An antibody Fv against the molybdopterin synthase sulfur carrier subunit

The starting design was an antibody Fv that sat across a mostly helical face of its target, the molybdopterin synthase sulfur carrier subunit. Every structure and every change in binding described here was computed, and none was measured in the lab.

The target sequence: MKIRVRCFAAVRDIVGAGELIVELPEGSTLGHLVQQLSSRFPRLQSLAGSVLFSVNREYASVETQLAAGDEVAFIPPVSGGSGV

The starting design: VH: EVQLVESGGGLVQPGGSLRLSCAASGFTLSEHAMNWVRQAPGKGLEWVGEIEGNEDRPTTHYAESVKGRFTISRDDSKNSLYLQMNSLKTEDTAVYYCARLYAGVDPNGNYQYYFDPWGQGTTVTVSS VL: DIVMTQTPLSLSVTPGQPASISCKSSQSLLGLGGFTYLNWVLQKPGQSPQRLIYEVSYRFSGVPDRFSGSGSGTDFTLKISRVEAEDVGVYYCMQLRDPATFGQGTKLEIK

In silico complex, binder last:
Amino acid sequence: MKIRVRCFAAVRDIVGAGELIVELPEGSTLGHLVQQLSSRFPRLQSLAGSVLFSVNREYASVETQLAAGDEVAFIPPVSGGSGV
Amino acid sequence: EVQLVESGGGLVQPGGSLRLSCAASGFTLSEHAMNWVRQAPGKGLEWVGEIEGNEDRPTTHYAESVKGRFTISRDDSKNSLYLQMNSLKTEDTAVYYCARLYAGVDPNGNYQYYFDPWGQGTTVTVSS
Amino acid sequence: DIVMTQTPLSLSVTPGQPASISCKSSQSLLGLGGFTYLNWVLQKPGQSPQRLIYEVSYRFSGVPDRFSGSGSGTDFTLKISRVEAEDVGVYYCMQLRDPATFGQGTKLEIK
Repeated sequence: MKIRVRCFAAVRDIVGAGELIVELPEGSTLGHLVQQLSSRFPRLQSLAGSVLFSVNREYASVETQLAAGDEVAFIPPVSGGSGV
Repeated sequence: EVQLVESGGGLVQPGGSLRLSCAASGFTLSEHAMNWVRQAPGKGLEWVGEIEGNEDRPTTHYAESVKGRFTISRDDSKNSLYLQMNSLKTEDTAVYYCARLYAGVDPNGNYQYYFDPWGQGTTVTVSS
Repeated sequence: DIVMTQTPLSLSVTPGQPASISCKSSQSLLGLGGFTYLNWVLQKPGQSPQRLIYEVSYRFSGVPDRFSGSGSGTDFTLKISRVEAEDVGVYYCMQLRDPATFGQGTKLEIK
């Protein structure tokens, strides 16, 4: 299945693009997407604990199961990042 | 079958230079982060540096012990990874391995993330 | 960088007896995707490193079930329930939270 990924700020700088398509097995989770991307861009792991995720514009956890055509955004912290 | 084969090792004097090669087969090198790992005689494994799986201007990172002296590069037309080693020191004497950072799914549906494959290694000796 | 500390640095084991290797990390190995990036590799005499266990406890294909990994957070263990002659070599824990780092290695020998 194909997943659309949107990258912002530090994530975009690491990945080198504002968006990309990632192909994953059916039934893969958001965490599996992150792992697949990290095999190309291992510096993404330096953002552990500071990045939030959305699936189809709703905040999501790494356990969230993905479906074909889903849009995932990696949301780095903004000013005042100690909040949600 | 997925393989990595290192070459270019040899004997070099302190202050000299050497270029190692790592030829990949069975996969596209630019789709994965690639790593160099070394092992000094009788010692453990030490990470040397990485190059990202980005086709255009991939970023590289290095261990502090080699930063500024070693450069990782890739030639996608030859599916080959390189380690240019300059200003060599006796403490750079080691077997040098290349390794792919792999992500995938095993037959049971478990996600995998590890170095695979490893090459067989090439020996660099820095001695007067 | 994350420091990986192994104990013991060497083991001498009678065939058929168990072995246990400890690995401690200076930081949590929980990564961005919610996985714990702790692997074990084996280097047999005269060979390159080979994969053994990924994500703490999963054996690679072809690894005998006498090998088991466990742990969480910063404390991890590799166990061999009954050591065989083919198990000799140096065992490394390694982490992949970037940059990759390795424990010092544990040399396993047969008595």

Numbering is sequential along each chain. Binder residues always carry VH or VL, and the rest belong to the target.

VH A33 and VH G53 made backbone-to-backbone hydrogen bonds with S39 and R40, respectively. VH E52 rested on F41, VH L101 on S39 and P42, and VH Y113 along Q35, S38 and S39. VL L32 nestled among hydrophobic residues including V34, L44 and F53, while VL Y37 hydrogen-bonded to Q35 and Q45. This was the first working design, against which mutations were judged.

The first design carried VH S30->W, in CDR-H1, and its predicted affinity stood about level with that of the working design. Serine had only grazed R40, and the much larger tryptophan did no more. The mutation was not kept.

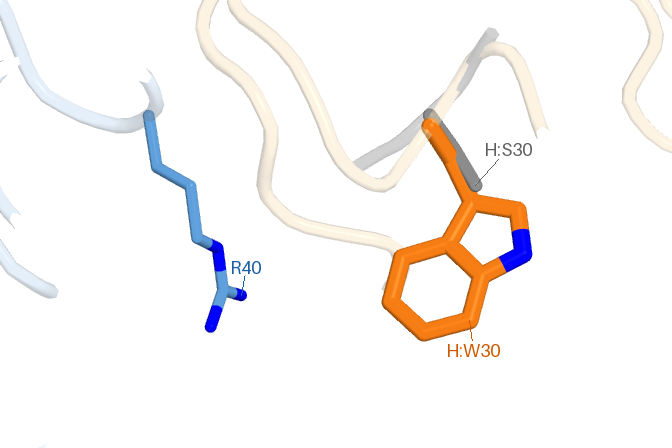
VH S30->W beside target R40, with the old side chain in gray, the new one in orange and the target in blue. The close-ups each come from a single predicted structure, whose polar contacts are dashed; the text counts only contacts that most of the models share.

For VH T59->Q, in CDR-H2, modelled binding was steady. Threonine had brushed R43, and the longer glutamine also reached D13 and I14, but only faintly. Some new packing elsewhere brought no clear benefit, and threonine stayed.

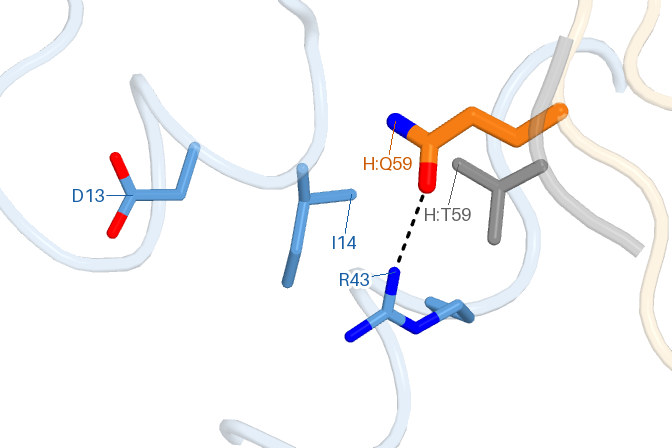
VH T59->Q with target D13, I14 and R43.

The next design combined VH E31->Y, VH Y111->Q and VL G33->F, and the prediction marked it as strongly affinity-reducing. Beforehand, VH E31 had skimmed R40, VH Y111 had hydrogen-bonded to S28 and leaned on H32, and VL G33 had lain near target G31, V34 and V62. The variant could not be placed reliably, so its contacts were unknown. A phenyl ring may have been too large for the glycine's space, but no single mutation could be blamed. All were dropped.

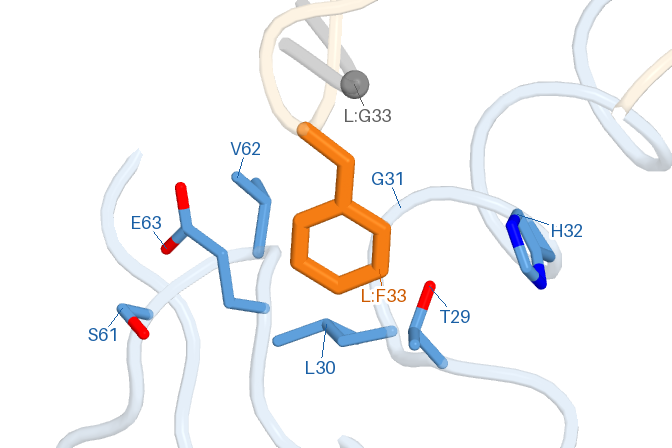
VL G33->F, with the variant laid onto the earlier design's pose, near target G31, H32 and V62.

After VL F35->N, in CDR-L1, predicted affinity held. The ring had covered target G31, H32 and Q35, whereas asparagine found no lasting contact. CDR-H3 picked up contacts with H32 and Q35, which may have made up the difference. The working design kept its phenylalanine.

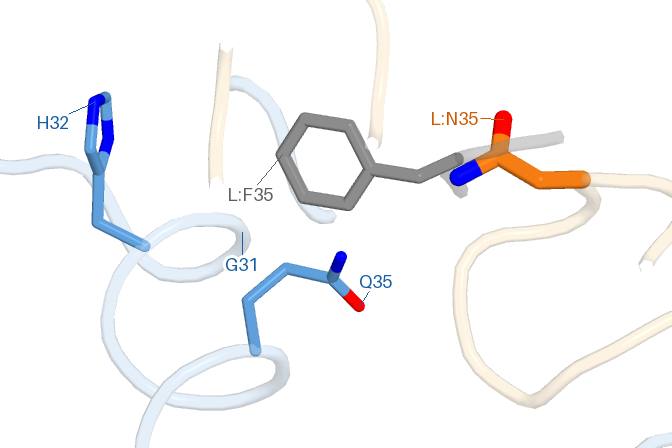
VL F35->N with target G31, H32 and Q35.

The VH S30->E design was set against the working design, and its computed binding was essentially indistinguishable. An acid can pair with arginine, but this glutamate merely skirted R40, as serine and tryptophan had. Serine remained.

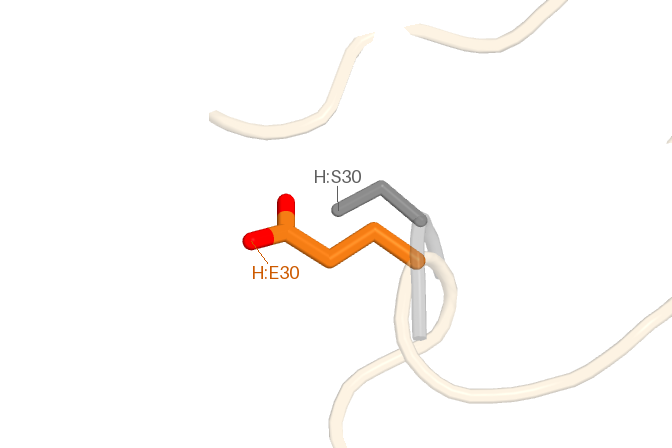
VH S30->E, with no target residue close enough to be drawn.

In the modelled complex, VH V105->A, VH Y111->F and VL G34->A together made an affinity-neutral change. In CDR-H3, alanine traded valine's slight touch on P25 for packing against H32. Phenylalanine, lacking the hydroxyl, gave up the hydrogen bond to S28 but spread over target G31, H32 and Q35. VL A34 lost the glycine's faint contact with V62. Gains and losses may have cancelled, and the set was left behind.

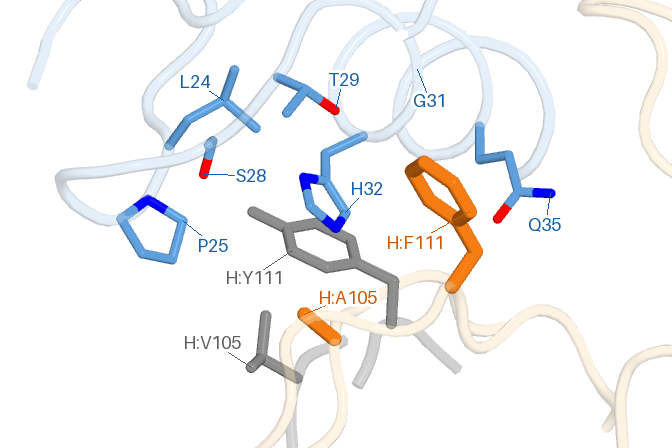
VH Y111->F and VH V105->A with target P25, S28, G31, H32 and Q35.

Predicted affinity after VH E52->D, in CDR-H2, stood above that of the working design. Aspartate kept the charge on a side chain one carbon shorter, and it still rested on F41. Nearby VH N54 eased off F41, while VH A103 gained packing against Q35 and VL D98 against R43. Since the residue's own partner was unchanged, the shorter acid perhaps helped by letting the whole Fv settle differently. This became the working design.

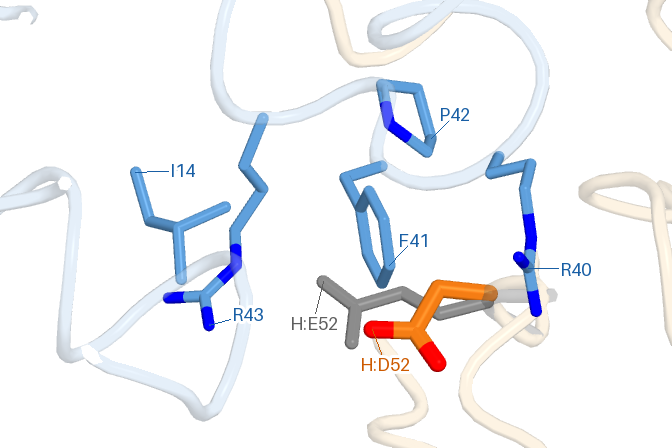
VH E52->D among target I14, R40, F41, P42 and R43.

For VH G53->A, next door, expected binding was about the same. The backbone-to-backbone hydrogen bond with R40 survived, while the glycine's additional hydrogen bond to that residue gave way to packing. It looked like an even trade, and it was not adopted here.

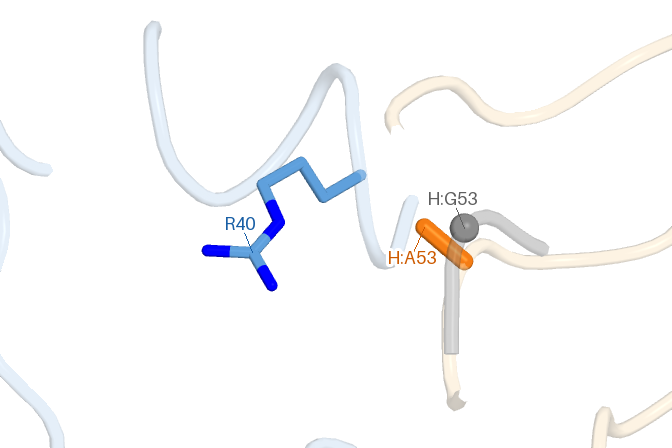
VH G53->A beside target R40.

VL R97->Y, in CDR-L3, was predicted to be affinity-reducing. Tyrosine, like arginine, hydrogen-bonded to the backbone of Q45, and it added packing against A48. VL D98 gained a salt bridge with R43 but left P42, and VH Y111 gained contact with Q35 but lost its bond to S28. These mixed changes did not clearly explain the decline. Arginine was retained.

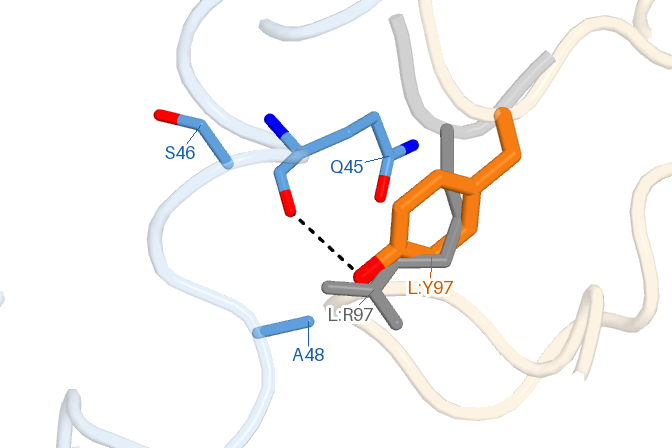
VL R97->Y with target Q45, S46 and A48.

As a result of VL Y37->Q, in CDR-L1, computed affinity increased. In the working design, tyrosine had pressed against Q35 and Q45 while hydrogen-bonding only to Q35. Glutamine hydrogen-bonded to both. An amide can both donate and accept, so a slimmer, flexible one plausibly suited these target glutamines better than a rigid ring. CDR-H3 also shifted, with VH Y111 bonding to Q36 in place of S28. The mutation joined VH E52->D in the working design.

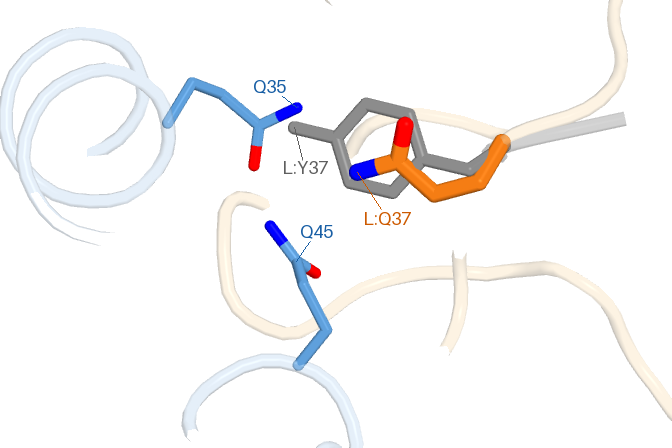
VL Y37->Q with target Q35 and Q45.

A design with VH G53->A, VH Y114->G and VL P99->L was compared with the working design, and its predicted binding proved superior. VH A53 again packed against R40 and kept the bond between the backbones. Neither VH Y114 nor its replacement held a stable contact with the target. Leucine, in CDR-L3, reached R43, where proline had made no lasting contact.

VH E50 also gained a salt bridge with R43, and VL R97 bonded to the backbone of Q45, while VL Q37 swapped its Q45 hydrogen bond for packing. Fuller engagement of R43 was a plausible cause. The alanine alone had been neutral earlier, but the other mutations were never isolated, so the credit stayed with the set. All three were carried forward.

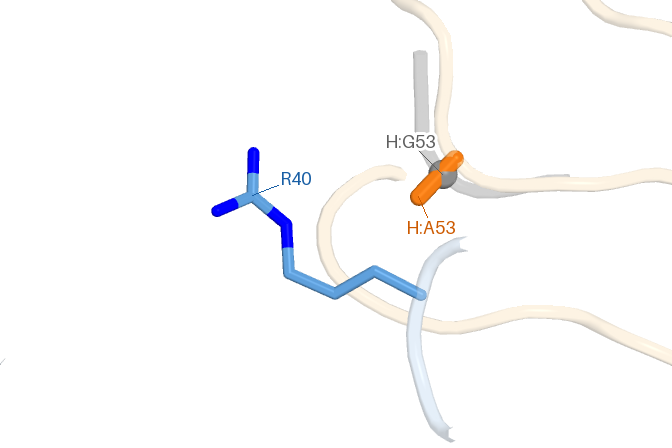
VH G53->A, one of this design's three mutations, beside target R40.

For the binder on its target, VH A33->S, VL G33->W and VL L99->E amounted to a large loss of predicted affinity. Serine preserved the alanine's contacts with S39 and P42. Tryptophan pushed against V34, F53 and V62, where glycine had made only glancing contacts, and neighbouring VL L32 lost F53. Glutamate lost the leucine's hold on R43 despite its complementary charge. Crowding of the hydrophobic patch or the loss at R43 could each have contributed, and the design was discarded.

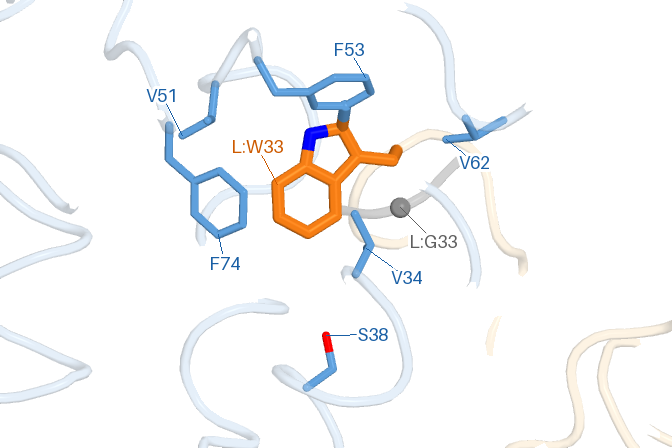
VL G33->W, with the old binder laid onto the new pose, near target V34, V51, F53, V62 and F74.

With VH A103->S, in CDR-H3, expected affinity stood roughly where it had been. Both side chains only brushed Q35, Q36 and S39, and the added hydroxyl found no hydrogen bond on the target. VH Y111 switched from Q36 back to S28. Alanine stayed.

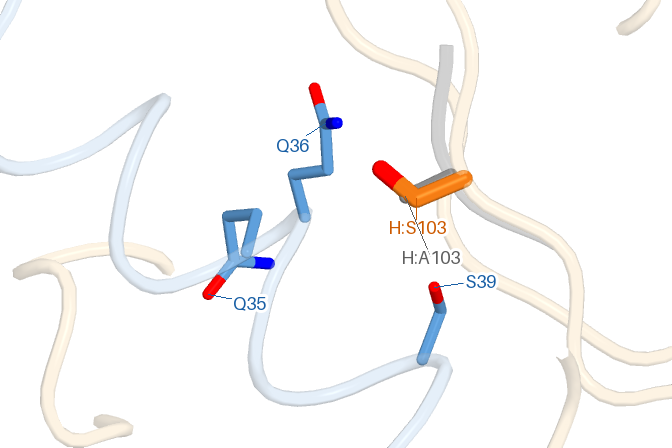
VH A103->S with target Q35, Q36 and S39.

For VH E31->D, VL G31->Y and VL F35->W together, modelled binding was far lower. The shorter acid still only grazed R40. Tyrosine replaced a glycine that had lightly touched Q45 and A48, packing against those residues, V34 and Q35, and bonding to S38. Tryptophan kept H32 and Q35 but lost target G31. Meanwhile VL L32 lost its packing against L44 and its backbone hydrogen bond to Q45. The added bulk may have unseated CDR-L1 even as it made new contacts. None of these mutations was kept.

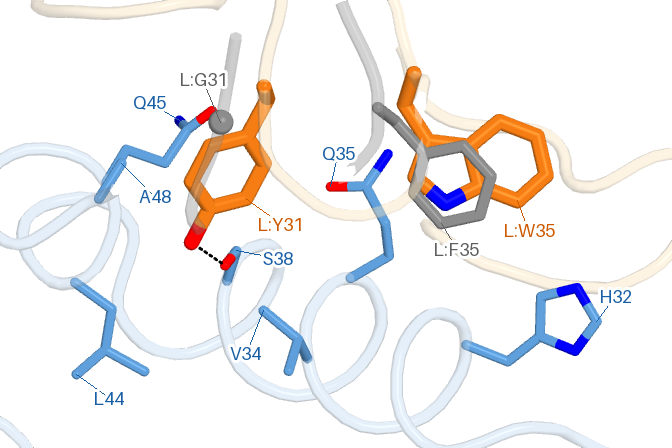
VL G31->Y and VL F35->W with target H32, V34, Q35, S38, L44, Q45 and A48.

The combination of VH N54->Q, VH Y113->Q and VL L99->W was computed to be affinity-reducing. VH Q54 firmed up the asparagine's faint contacts with V15, G16 and F41 and bonded to the backbones of D13 and I14. VH Q113 hydrogen-bonded to Q35 and S39 but gave up the tyrosine's contacts with S38 and Q45. Tryptophan covered P42 as well as R43. However, the backbone bond from VH A33 to S39 and the salt bridge from VH E50 to R43 disappeared, and such losses may have outweighed the gains. The working design was unchanged.

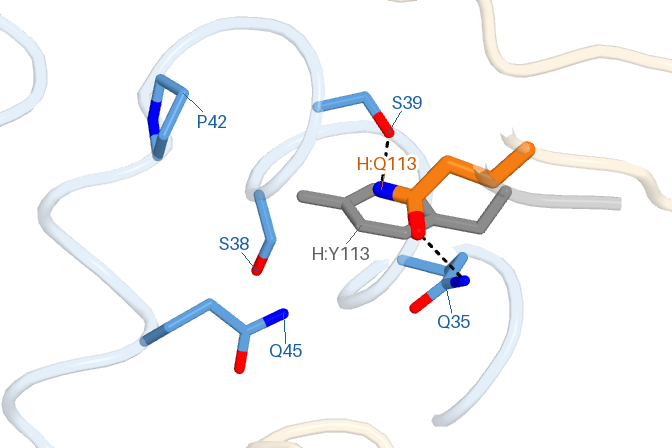
VH Y113->Q with target Q35, S38, S39, P42 and Q45.

The best design overall therefore carried VH E52->D, VH G53->A, VH Y114->G, VL Y37->Q and VL P99->L. Its predicted binding was far better than the starting design's, and its interface was modelled with confidence.

The final design: VH: EVQLVESGGGLVQPGGSLRLSCAASGFTLSEHAMNWVRQAPGKGLEWVGEIDANEDRPTTHYAESVKGRFTISRDDSKNSLYLQMNSLKTEDTAVYYCARLYAGVDPNGNYQYGFDPWGQGTTVTVSS VL: DIVMTQTPLSLSVTPGQPASISCKSSQSLLGLGGFTQLNWVLQKPGQSPQRLIYEVSYRFSGVPDRFSGSGSGTDFTLKISRVEAEDVGVYYCMQLRDLATFGQGTKLEIK

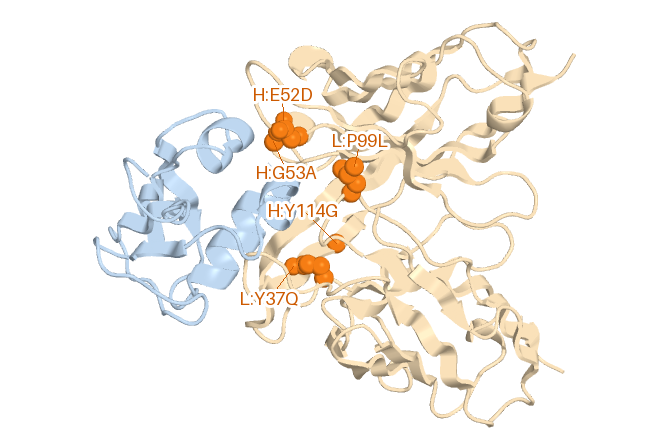
The whole final complex, with the target in pale blue, the binder in pale orange and the side chains that differ from the start as orange spheres.

So what did this target want from a binder? The predictions favored small residues at VH 33 and VH 53, with their backbones bonded to S39 and R40, and aspartate over glutamate at VH 52, against F41. They favored glutamine over tyrosine at VL 37, facing Q35 and Q45. The best design kept the aromatic VH Y111 and VH Y113 along the helix, VH L101 on P42, VL L32 in the hydrophobic patch and VL R97 on the backbone of Q45 and A48. It surrounded R43 with the acids VH E50 and VL D98 and the nonpolar VL L99.

The substitutions tried at VH 30, VH 59 and VH 103 offered little, and tyrosine at VL 97 was disfavored. Above all, the predictions favored leaving VL G31 and VL G33 small: every design with a large predicted loss put an aromatic ring at one of them, though always alongside other mutations.